A binder for this site on an aromatic-ring-hydroxylating dioxygenase from Pseudomonadota faces a mixed chemical problem. The surface is rich in arginine and lysine, yet it also presents leucine side chains and stretches of backbone in loops and strands. Covering nonpolar groups drives water away, and any charge or hydrogen-bonding group buried along with them needs a new partner.

Target sequence: MTMNRAGVEDFLFYEAELLDAWETEQWATLYTEDALYEVTSPACEDPAGADARNTLFLISDRIDRIRGRATRLTKKTAHAEYPRSKTRHMITNVRVTGGEGDETKARANFAVFRTKEDTSTIYMGEALFTLVETANGVRIRHKRCTLDLNSLYNQGRLTIIL

Starting binder, a helical miniprotein of 80 residues: MTIEELRKQLQKLINRFQDVDIKDPEVDLDENEDVKIMSASVYAFIVAAQSGDTEKAEKAVEEFREALEDFIEFVEEVNQ

This is the structural model for those sequences.
């Protein structure tokens, strides 16, 4: 069964809520065993026409790395988010773009505000989702955040979850 | 060298950067000069690729590579 926009929107707001609360291990449970989490940026003359051959993948995580990242972010030592930054995940312009069977495809705009001490960073872009209805609720099979690096100077190693 | 070939090279370097094992909690990625250079190099590569400027794209990849090697050396030193 495919989801309507209101259901998709509520689920994406819940994901954002978990991330802003730094409940990263609970966030990881939203992903399926075959999940893929990607953060990409197009590197071509026409970013709107970009495809996989001309895209940089800043993150490309299967479920084992999704879980590993989530666990690492709960620890107080040996990672870039210690002490934790404060974030606000703004999710807007949610649209259902397709679906078949138990899968729903959706897109949203995201703006994630990150502050740590005197440093502020904004990560903006479009998120593409493949969501699946399971016996235990909605889960994410694929999340691809296309990040606009032209608007976010000094991007490097992405230390937070988008 | 083409933009696509340079992108593949940069992708490998980005993957190496993401895999660097940072053990020392005093390493501050927001303040590290090599990380700032790597970030600027990714931005410069994207701008160069969008304008089709192969020479600037190649320079950006080389600057990223050099900063990454310096960063790895620094991390290895502080991990001891």
């Amino acid at each position: 069964m495919t989801m309507n926009r209101a259901g998709v929107e509520d689920f994406l707001f819940y994901e954002a809520e978990l991330l802003d609360a730094w409940e990263t291990e609970q966030w990881a449970t939203l992903y399926t065993e075959d999940a893929l989490y990607e953060v990409t940026s197009p590197a071509c003359e026409d970013p709107a026409g970009a495809d996989a051959r001309n895209t940089l993948f800043l993150i490309s995580d299967r479920i084992d790395r999704i879980r590993g990242r989530a666990t690492r972010l709960t620890k107080k030592t040996a990672h870039a988010e210690y002490p934790r930054s404060k974030t606000r995940h703004m999710i807007t312009n949610v649209r259902v773009t397709g679906g078949e069977g138990d899968e729903t495809k959706a897109r949203a705009n995201f703006a994630v505000f990150r502050t740590k001490e005197d440093t502020s960073t904004i990560y903006m872009g479009e998120a593409l989702f493949t969501l699946v209805e399971t016996a235990n609720g909605v889960r994410i099979r694929h999340k691809r955040c296309t990040l606009d690096l032209n608007s976010l100077y000094n991007q490097g190693r992405l230390t937070i979850i988008l | 060298m083409t933009i696509e070939e340079l992108r593949k090279q940069l992708q490998k370097l980005i993957n190496r950067f993401q895999d660097v094992d940072i053990k020392d909690p005093e390493v501050d990625l927001d303040e590290n000069e090599d990380v700032k250079i790597m970030s600027a190099s990714v931005y410069a590569f994207i701008v160069a690729a969008q304008s089709g400027d192969t020479e600037k794209a190649e320079k950006a990849v080389e600057e990223f590579r050099e900063a990454l090697e310096d960063f790895i050396e620094f991390v290895e030193e502080v991990n001891q």

All structures and outcomes here came from prediction, and none was measured.

At the start, the binder's first helix lay along target residues R53 to L58, while its second helix met the segment from target L149 to G156. Binder D19 and D30 formed salt bridges with target R65 and R114, respectively. Each trial made substitutions in the current lead, initially this starting design, and was compared with it.

## Trial 1: Position 18

The predicted effect of Q18->M was negative. In helix 1, the glutamine had only grazed target L58, G156, R157 and L158, and the variant could not be placed reliably on the target. Methionine is similar in size but lacks the amide, so polarity may have mattered here, although such faint contacts did not establish it.

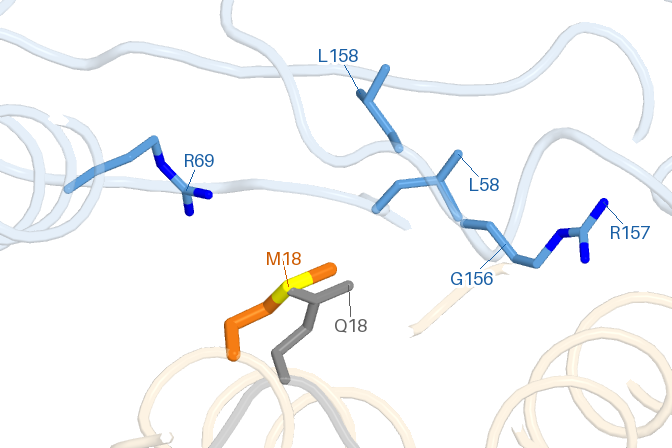
Q18->M near target L58, R69 and G156 to L158, with the old side chain gray, the new one orange and target residues blue. The close-ups each come from a single predicted structure, whose polar contacts are dashed; the description keeps to bonds found in a majority of the models.

## Trial 2: Positions 11 and 45

Q11->M + F45->Y was disfavored by the calculation. Binder Q11 had rested against target F57 and hydrogen-bonded to its backbone, while F45 in helix 2 lay against target L56. No trustworthy binding geometry emerged. Removing an amide from a backbone partner or bringing a hydroxyl toward a leucine could each have been costly.

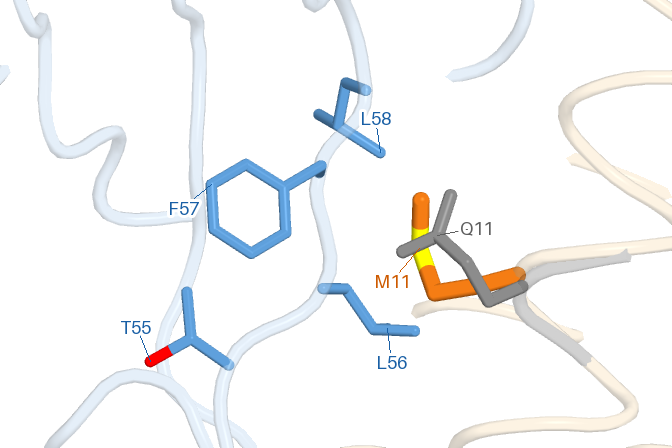
Q11->M, laid onto the earlier pose, beside target T55 to L58.

## Trial 3: Positions 30 and 50

D30->Q + Q50->Y was computed to be unfavorable. The binder's loop residue D30 had paired with target R114, whereas Q50 in helix 2 merely brushed target P42 and E45. The variant's placement was uncertain. Neutral glutamine cannot form a salt bridge, which offered a plausible explanation, but the bulky tyrosine could also have contributed.

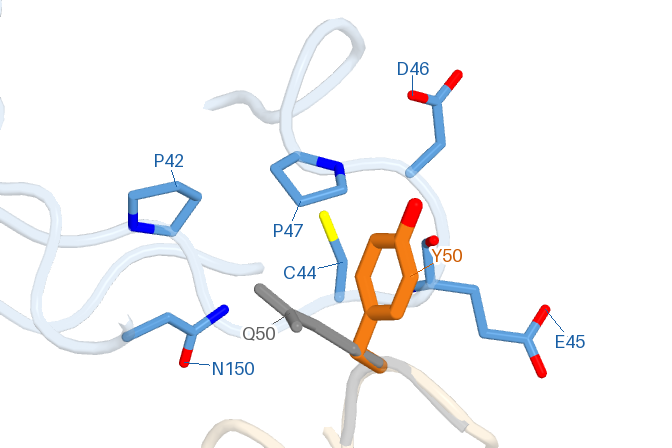
Q50->Y, laid onto the earlier pose, near target P42, C44 to P47 and N150.

## Trial 4: Positions 4, 20 and 45

E4->R + V20->A + F45->L was expected to hurt. Binder E4 had been at the fringe of target R53, V20 made a backbone hydrogen bond to target R157, and F45 touched target L56. The variant yielded no dependable complex. It reversed a charge and shrank two hydrophobic side chains, and these effects could not be separated.

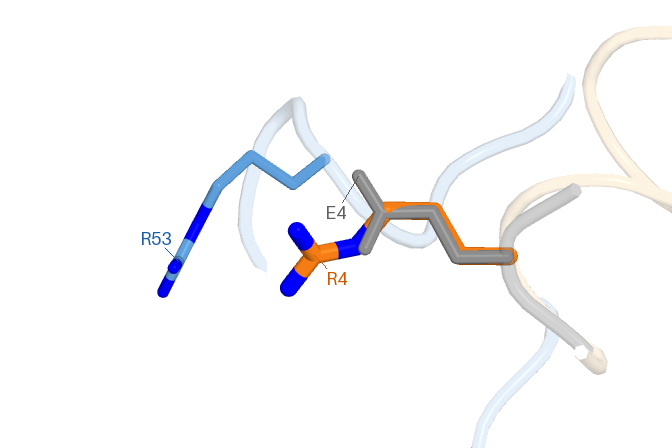
E4->R, laid onto the earlier pose, beside target R53.

## Trial 5: Positions 25 and 29

For P25->R + L29->K, the predicted effect was negative. In the binder's loop, P25 had skimmed target A78, and L29 had leaned on target A80 and R157. Where the variant would sit remained unclear. Added positive charge may have been repelled by this basic surface, and losing the proline may have loosened the loop.

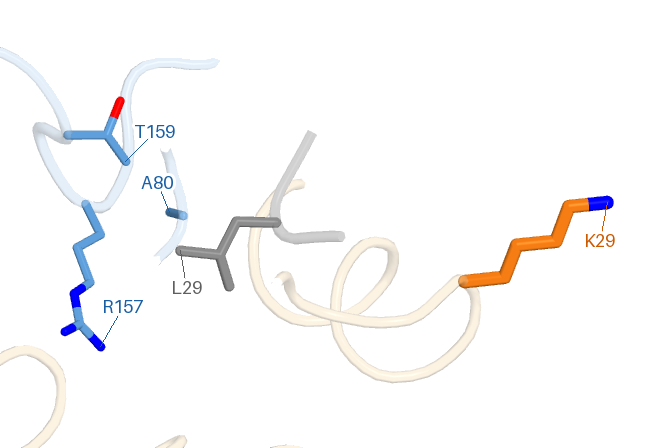
L29->K, laid onto the earlier pose, near target A80, R157 and T159.

## Trial 6: Positions 43 and 50

Y43->A + Q50->K was computed to be roughly neutral, and the current lead was kept. The tyrosine had covered target L149, N150 and Y153, whereas alanine made no lasting contact. Lysine stayed peripheral, near target P42, A43 and C44. The aromatic ring therefore seemed dispensable in this pose, unless the lysine compensated for it.

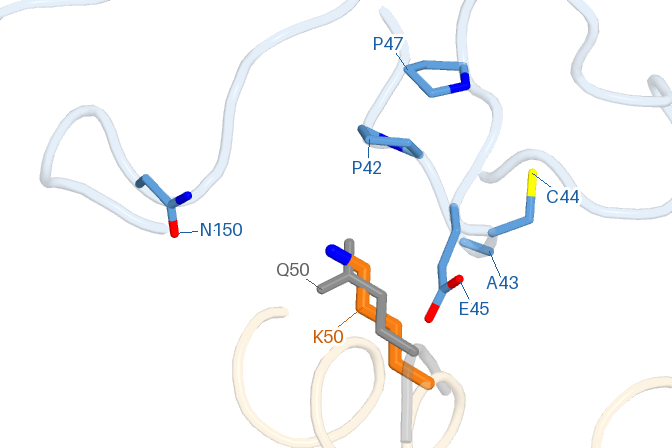
Q50->K near target P42 to E45, P47 and N150.

## Trial 7: Positions 19, 40 and 45

The calculation disfavored D19->K + A40->F + F45->S. Binder D19 had formed a salt bridge with target R65, A40 had lightly touched target Y153, and F45 had met target L56. No reliable arrangement was found. Facing an arginine with lysine, adding bulk to helix 2 and replacing a ring with serine were all possible liabilities.

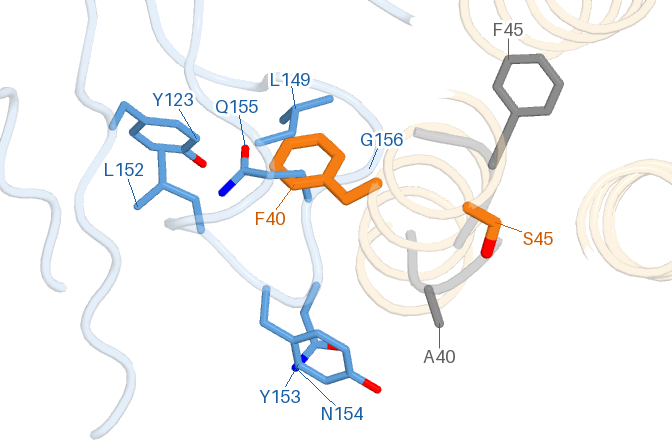
A40->F + F45->S, laid onto the earlier pose, near target Y123, L149 and L152 to G156.

## Trial 8: Positions 21 and 39

D21->F + S39->E was strongly favored by the calculation and became the current lead. Binder D21 had lacked a persistent partner. The phenylalanine settled against target R72 and T159, and its backbone hydrogen-bonded to R72. Binder S39 had bonded to the backbone of target Q155 and G156. The longer glutamate instead formed a salt bridge with target R157 and a hydrogen bond to the backbone of target L158.

The binder shifted, bringing its F17 onto target L158 and T159 and its Q18 into a hydrogen bond with target R69. Both substitutions made chemical sense, since a ring can lie along an arginine while a carboxylate pairs with an arginine's charged tip. Neither was tested alone, so the credit belonged to the pair.

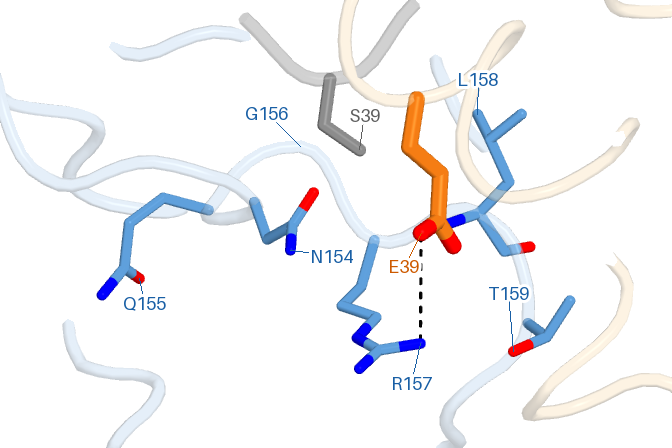
S39->E beside target N154 to T159.

## Trial 9: Position 24

D24->E was expected to help, and it was carried forward into the current lead. The aspartate's backbone had hydrogen-bonded to target R72, but the glutamate had no stable contact. Elsewhere, binder D30 gained a salt bridge with target K116, while a few packing contacts lapsed. The extra methylene may have acted indirectly, by adjusting the loop.

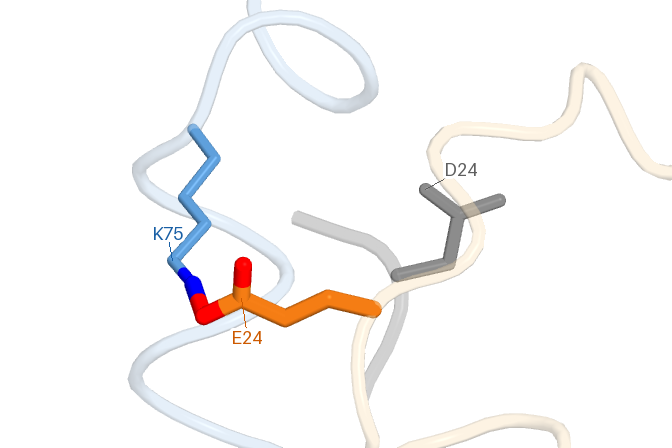
D24->E near target K75.

## Trial 10: Positions 11 and 39

Q11->Y + E39->D had a large negative predicted effect. Tyrosine touched target F57 and S60 but lost the glutamine's hydrogen bond to the F57 backbone. Aspartate stayed against target R157, without the salt bridge or the bond to the backbone of target L158. Binder F17 and F64 also left L158. Aspartate may have had the charge without the reach, though the tyrosine could have shared the blame.

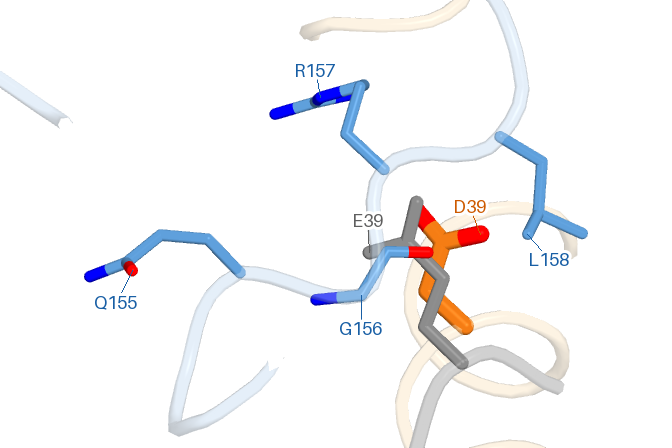
E39->D beside target Q155 to L158.

## Trial 11: Position 4

On its own, E4->R was computed to be highly unfavorable. The glutamate had held no regular contact, and arginine only brushed target N54. Farther along helix 1, binder F17 came away from target L158 and T159, and Q18 lost its bond to the L158 backbone. The local contacts did not explain these distant losses.

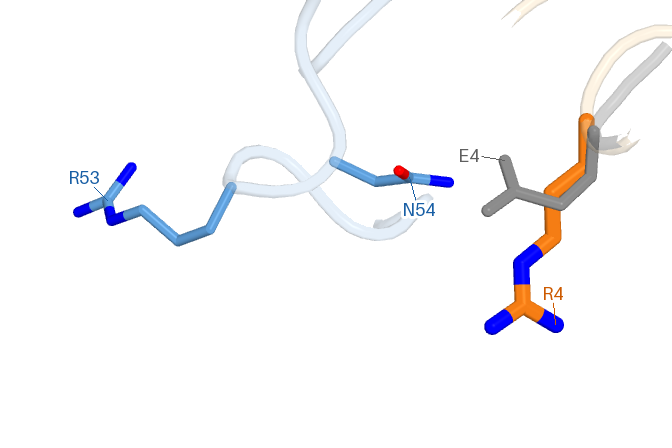
E4->R near target R53 and N54.

## Trial 12: Position 40

A40->P was expected to hurt considerably. Neither residue held a contact with the target, yet binder F17 and Q18 again lost their hold around target L158. Proline lacks a backbone NH and can distort a helix, so it may have altered helix 2 next to binder E39.

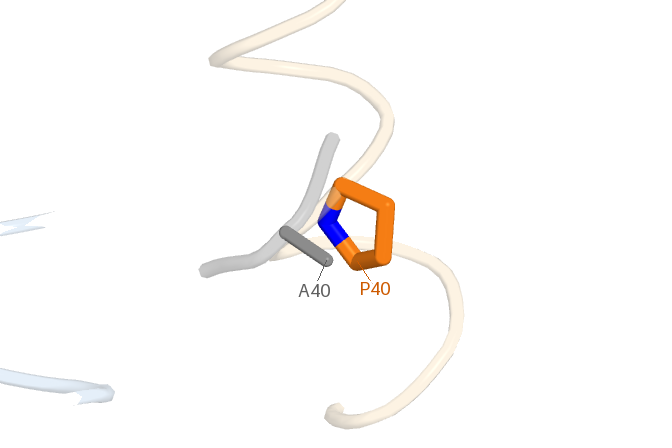
A40->P, with no target residue close enough to be drawn.

## Trial 13: Positions 29, 40 and 50

The predicted effect of L29->P + A40->P + Q50->M was positive, and all three entered the current lead. Binder P29 kept the leucine's contact with target T159 but gave up target R72. Binder P40 just reached target Q155, and M50 traded packing against target C44 for a glancing touch on E45. In helix 2, V42 and Y43 gained contacts with target G156 and Q155, respectively.

A40->P had been strongly disfavored alone, so its effect evidently depended on its companions. A stiffer loop might have accommodated an altered helix, but no single substitution could be credited.

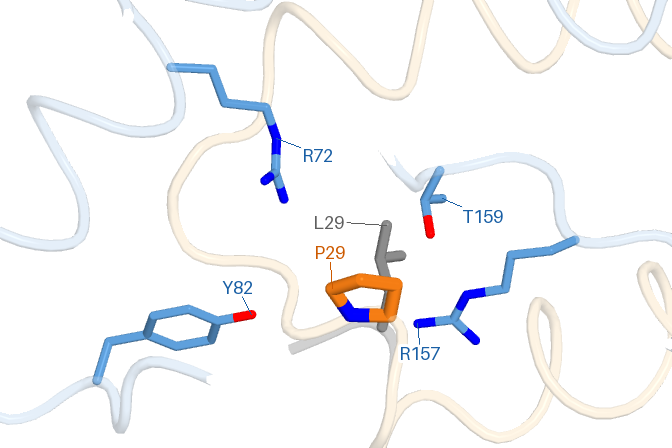
L29->P near target R72, Y82, R157 and T159.

## Trial 14: Positions 7 and 30

R7->E + D30->Q was disfavored by the calculation. Binder R7 had hydrogen-bonded to the backbone of target R53 and T55, whereas glutamate, which cannot donate such bonds, simply rested on target N54 and L56. Binder D30 had formed salt bridges with target R114, K116 and R157, and glutamine retained only faint contacts. Either loss could have accounted for the result.

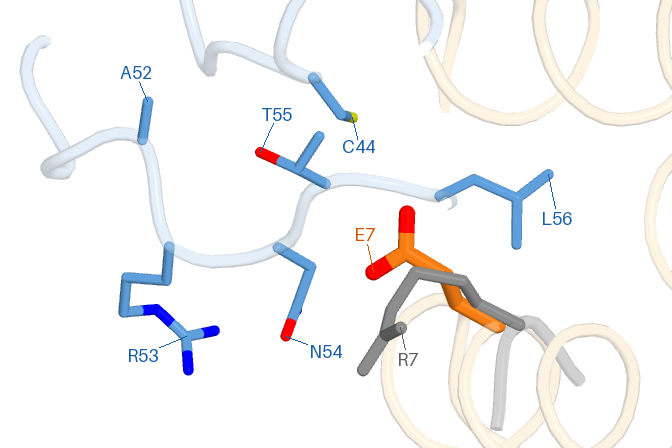
R7->E near target C44 and A52 to L56.

## Trial 15: Position 4

E4->K made essentially no predicted difference and was not adopted. Glutamate had grazed target R53, and lysine found no regular partner. Since arginine had been costly here in an earlier lead, this result argued against a simple rule about positive charge at this position.

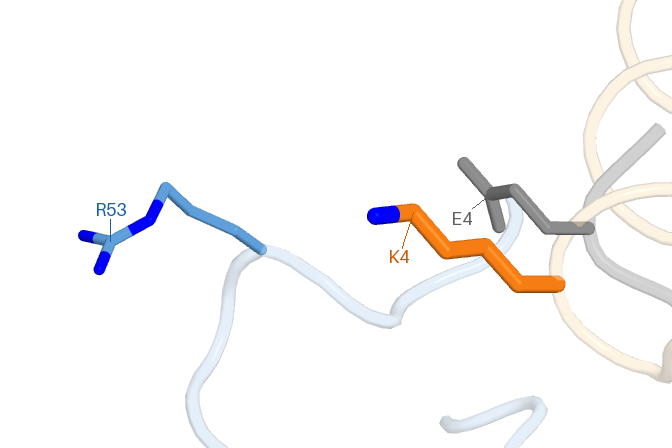
E4->K near target R53.

## Trial 16: Positions 4 and 17

The calculation strongly disfavored E4->L + F17->L. Binder L4 gained packing against target R53, but L17 lost the phenylalanine's contacts with target L158 and T159. The binder moved, its Q18 lost the bonds to the backbone of target L58 and L158, and its F21 left target R72. Leucine was perhaps too small to replace the ring, although position 4 had also proved sensitive.

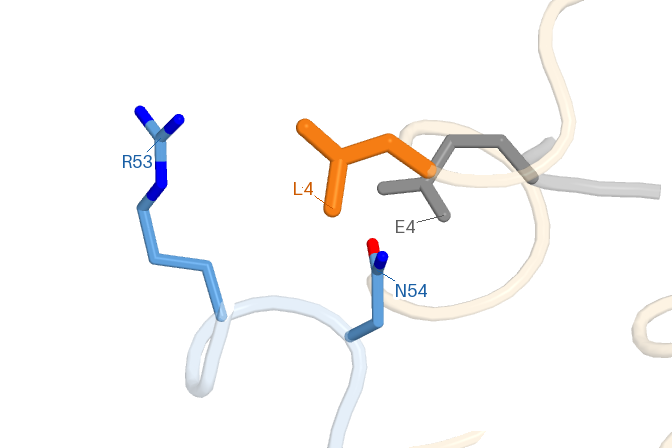
E4->L near target R53 and N54.

## Trial 17: Position 11

Q11->L was computed to be very unfavorable. Leucine still touched target F57 but lost the backbone hydrogen bond and the contact with target L56. Binder F17 and Q18 also disengaged from target L158. This single substitution suggested that the amide helped hold helix 1 in register, consistent with the earlier methionine and tyrosine variants.

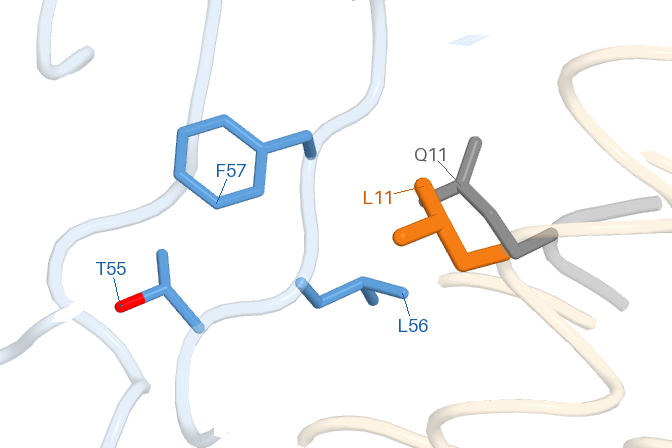
Q11->L beside target T55 to F57.

## Trial 18: Positions 10 and 45

L10->R + F45->Y was expected to hurt badly. Arginine still lay against target L56, as leucine had, while tyrosine lost the phenylalanine's slight contact with that residue. The pose changed, separating binder I14 from target L58 and binder F17 from target L158. Both substitutions added polarity near a hydrophobic patch, a likely but unproven cause.

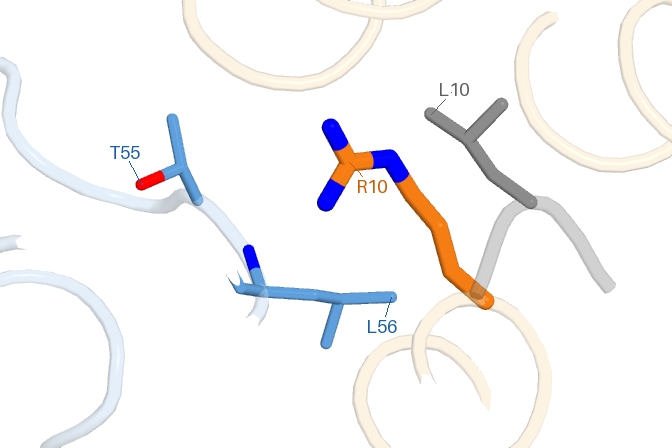
L10->R beside target T55 and L56.

## The final design

The best design came from trial 13 and carried D21->F + D24->E + L29->P + S39->E + A40->P + Q50->M. The calculation strongly favored it over the start and modelled its interface with confidence.

Final sequence: MTIEELRKQLQKLINRFQDVFIKEPEVDPDENEDVKIMEPSVYAFIVAAMSGDTEKAEKAVEEFREALEDFIEFVEEVNQ

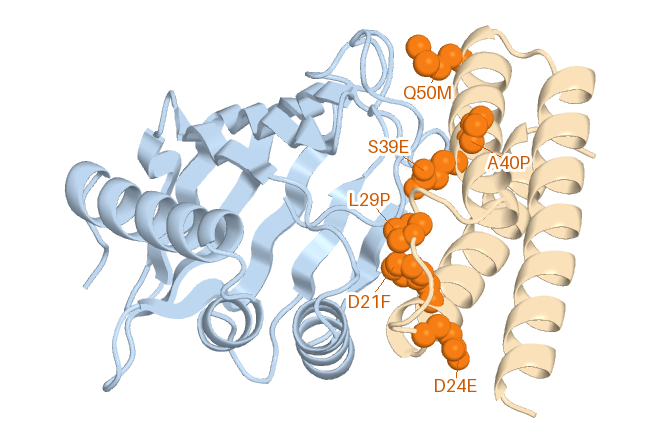
The final complex, with the target pale blue, the binder pale orange and side chains that differ from the start as orange spheres.

## What the target wants

The predictions favored hydrogen-bonding side chains facing the target's exposed backbone: binder R7 for target R53 and T55, Q11 for target F57, and Q18 for target L58 and L158. Single substitutions supported both glutamines. Beside them, nonpolar binder L10, I14 and I46 covered target L56.

The favored designs placed aromatic rings at binder positions 17 and 21, against target L158, T159 and R72. Contact between binder F17 and target L158 vanished in every strongly disfavored variant. Acidic residues met the basic surface, with binder D19 at target R65, D28 at target K116, D30 among target R114, K116 and R157, and the long E39 at target R157. The calculation also preferred glutamate to aspartate at binder position 24.

The predictions argued against replacing the glutamines with hydrophobic residues and, with less certainty because substitutions came together, against removing the acids, shortening binder E39, shrinking binder F17 or adding polarity near target L56. Arginine at binder position 4 was disfavored, as was proline at position 40 without its companions, even though both lay at the margins of the interface.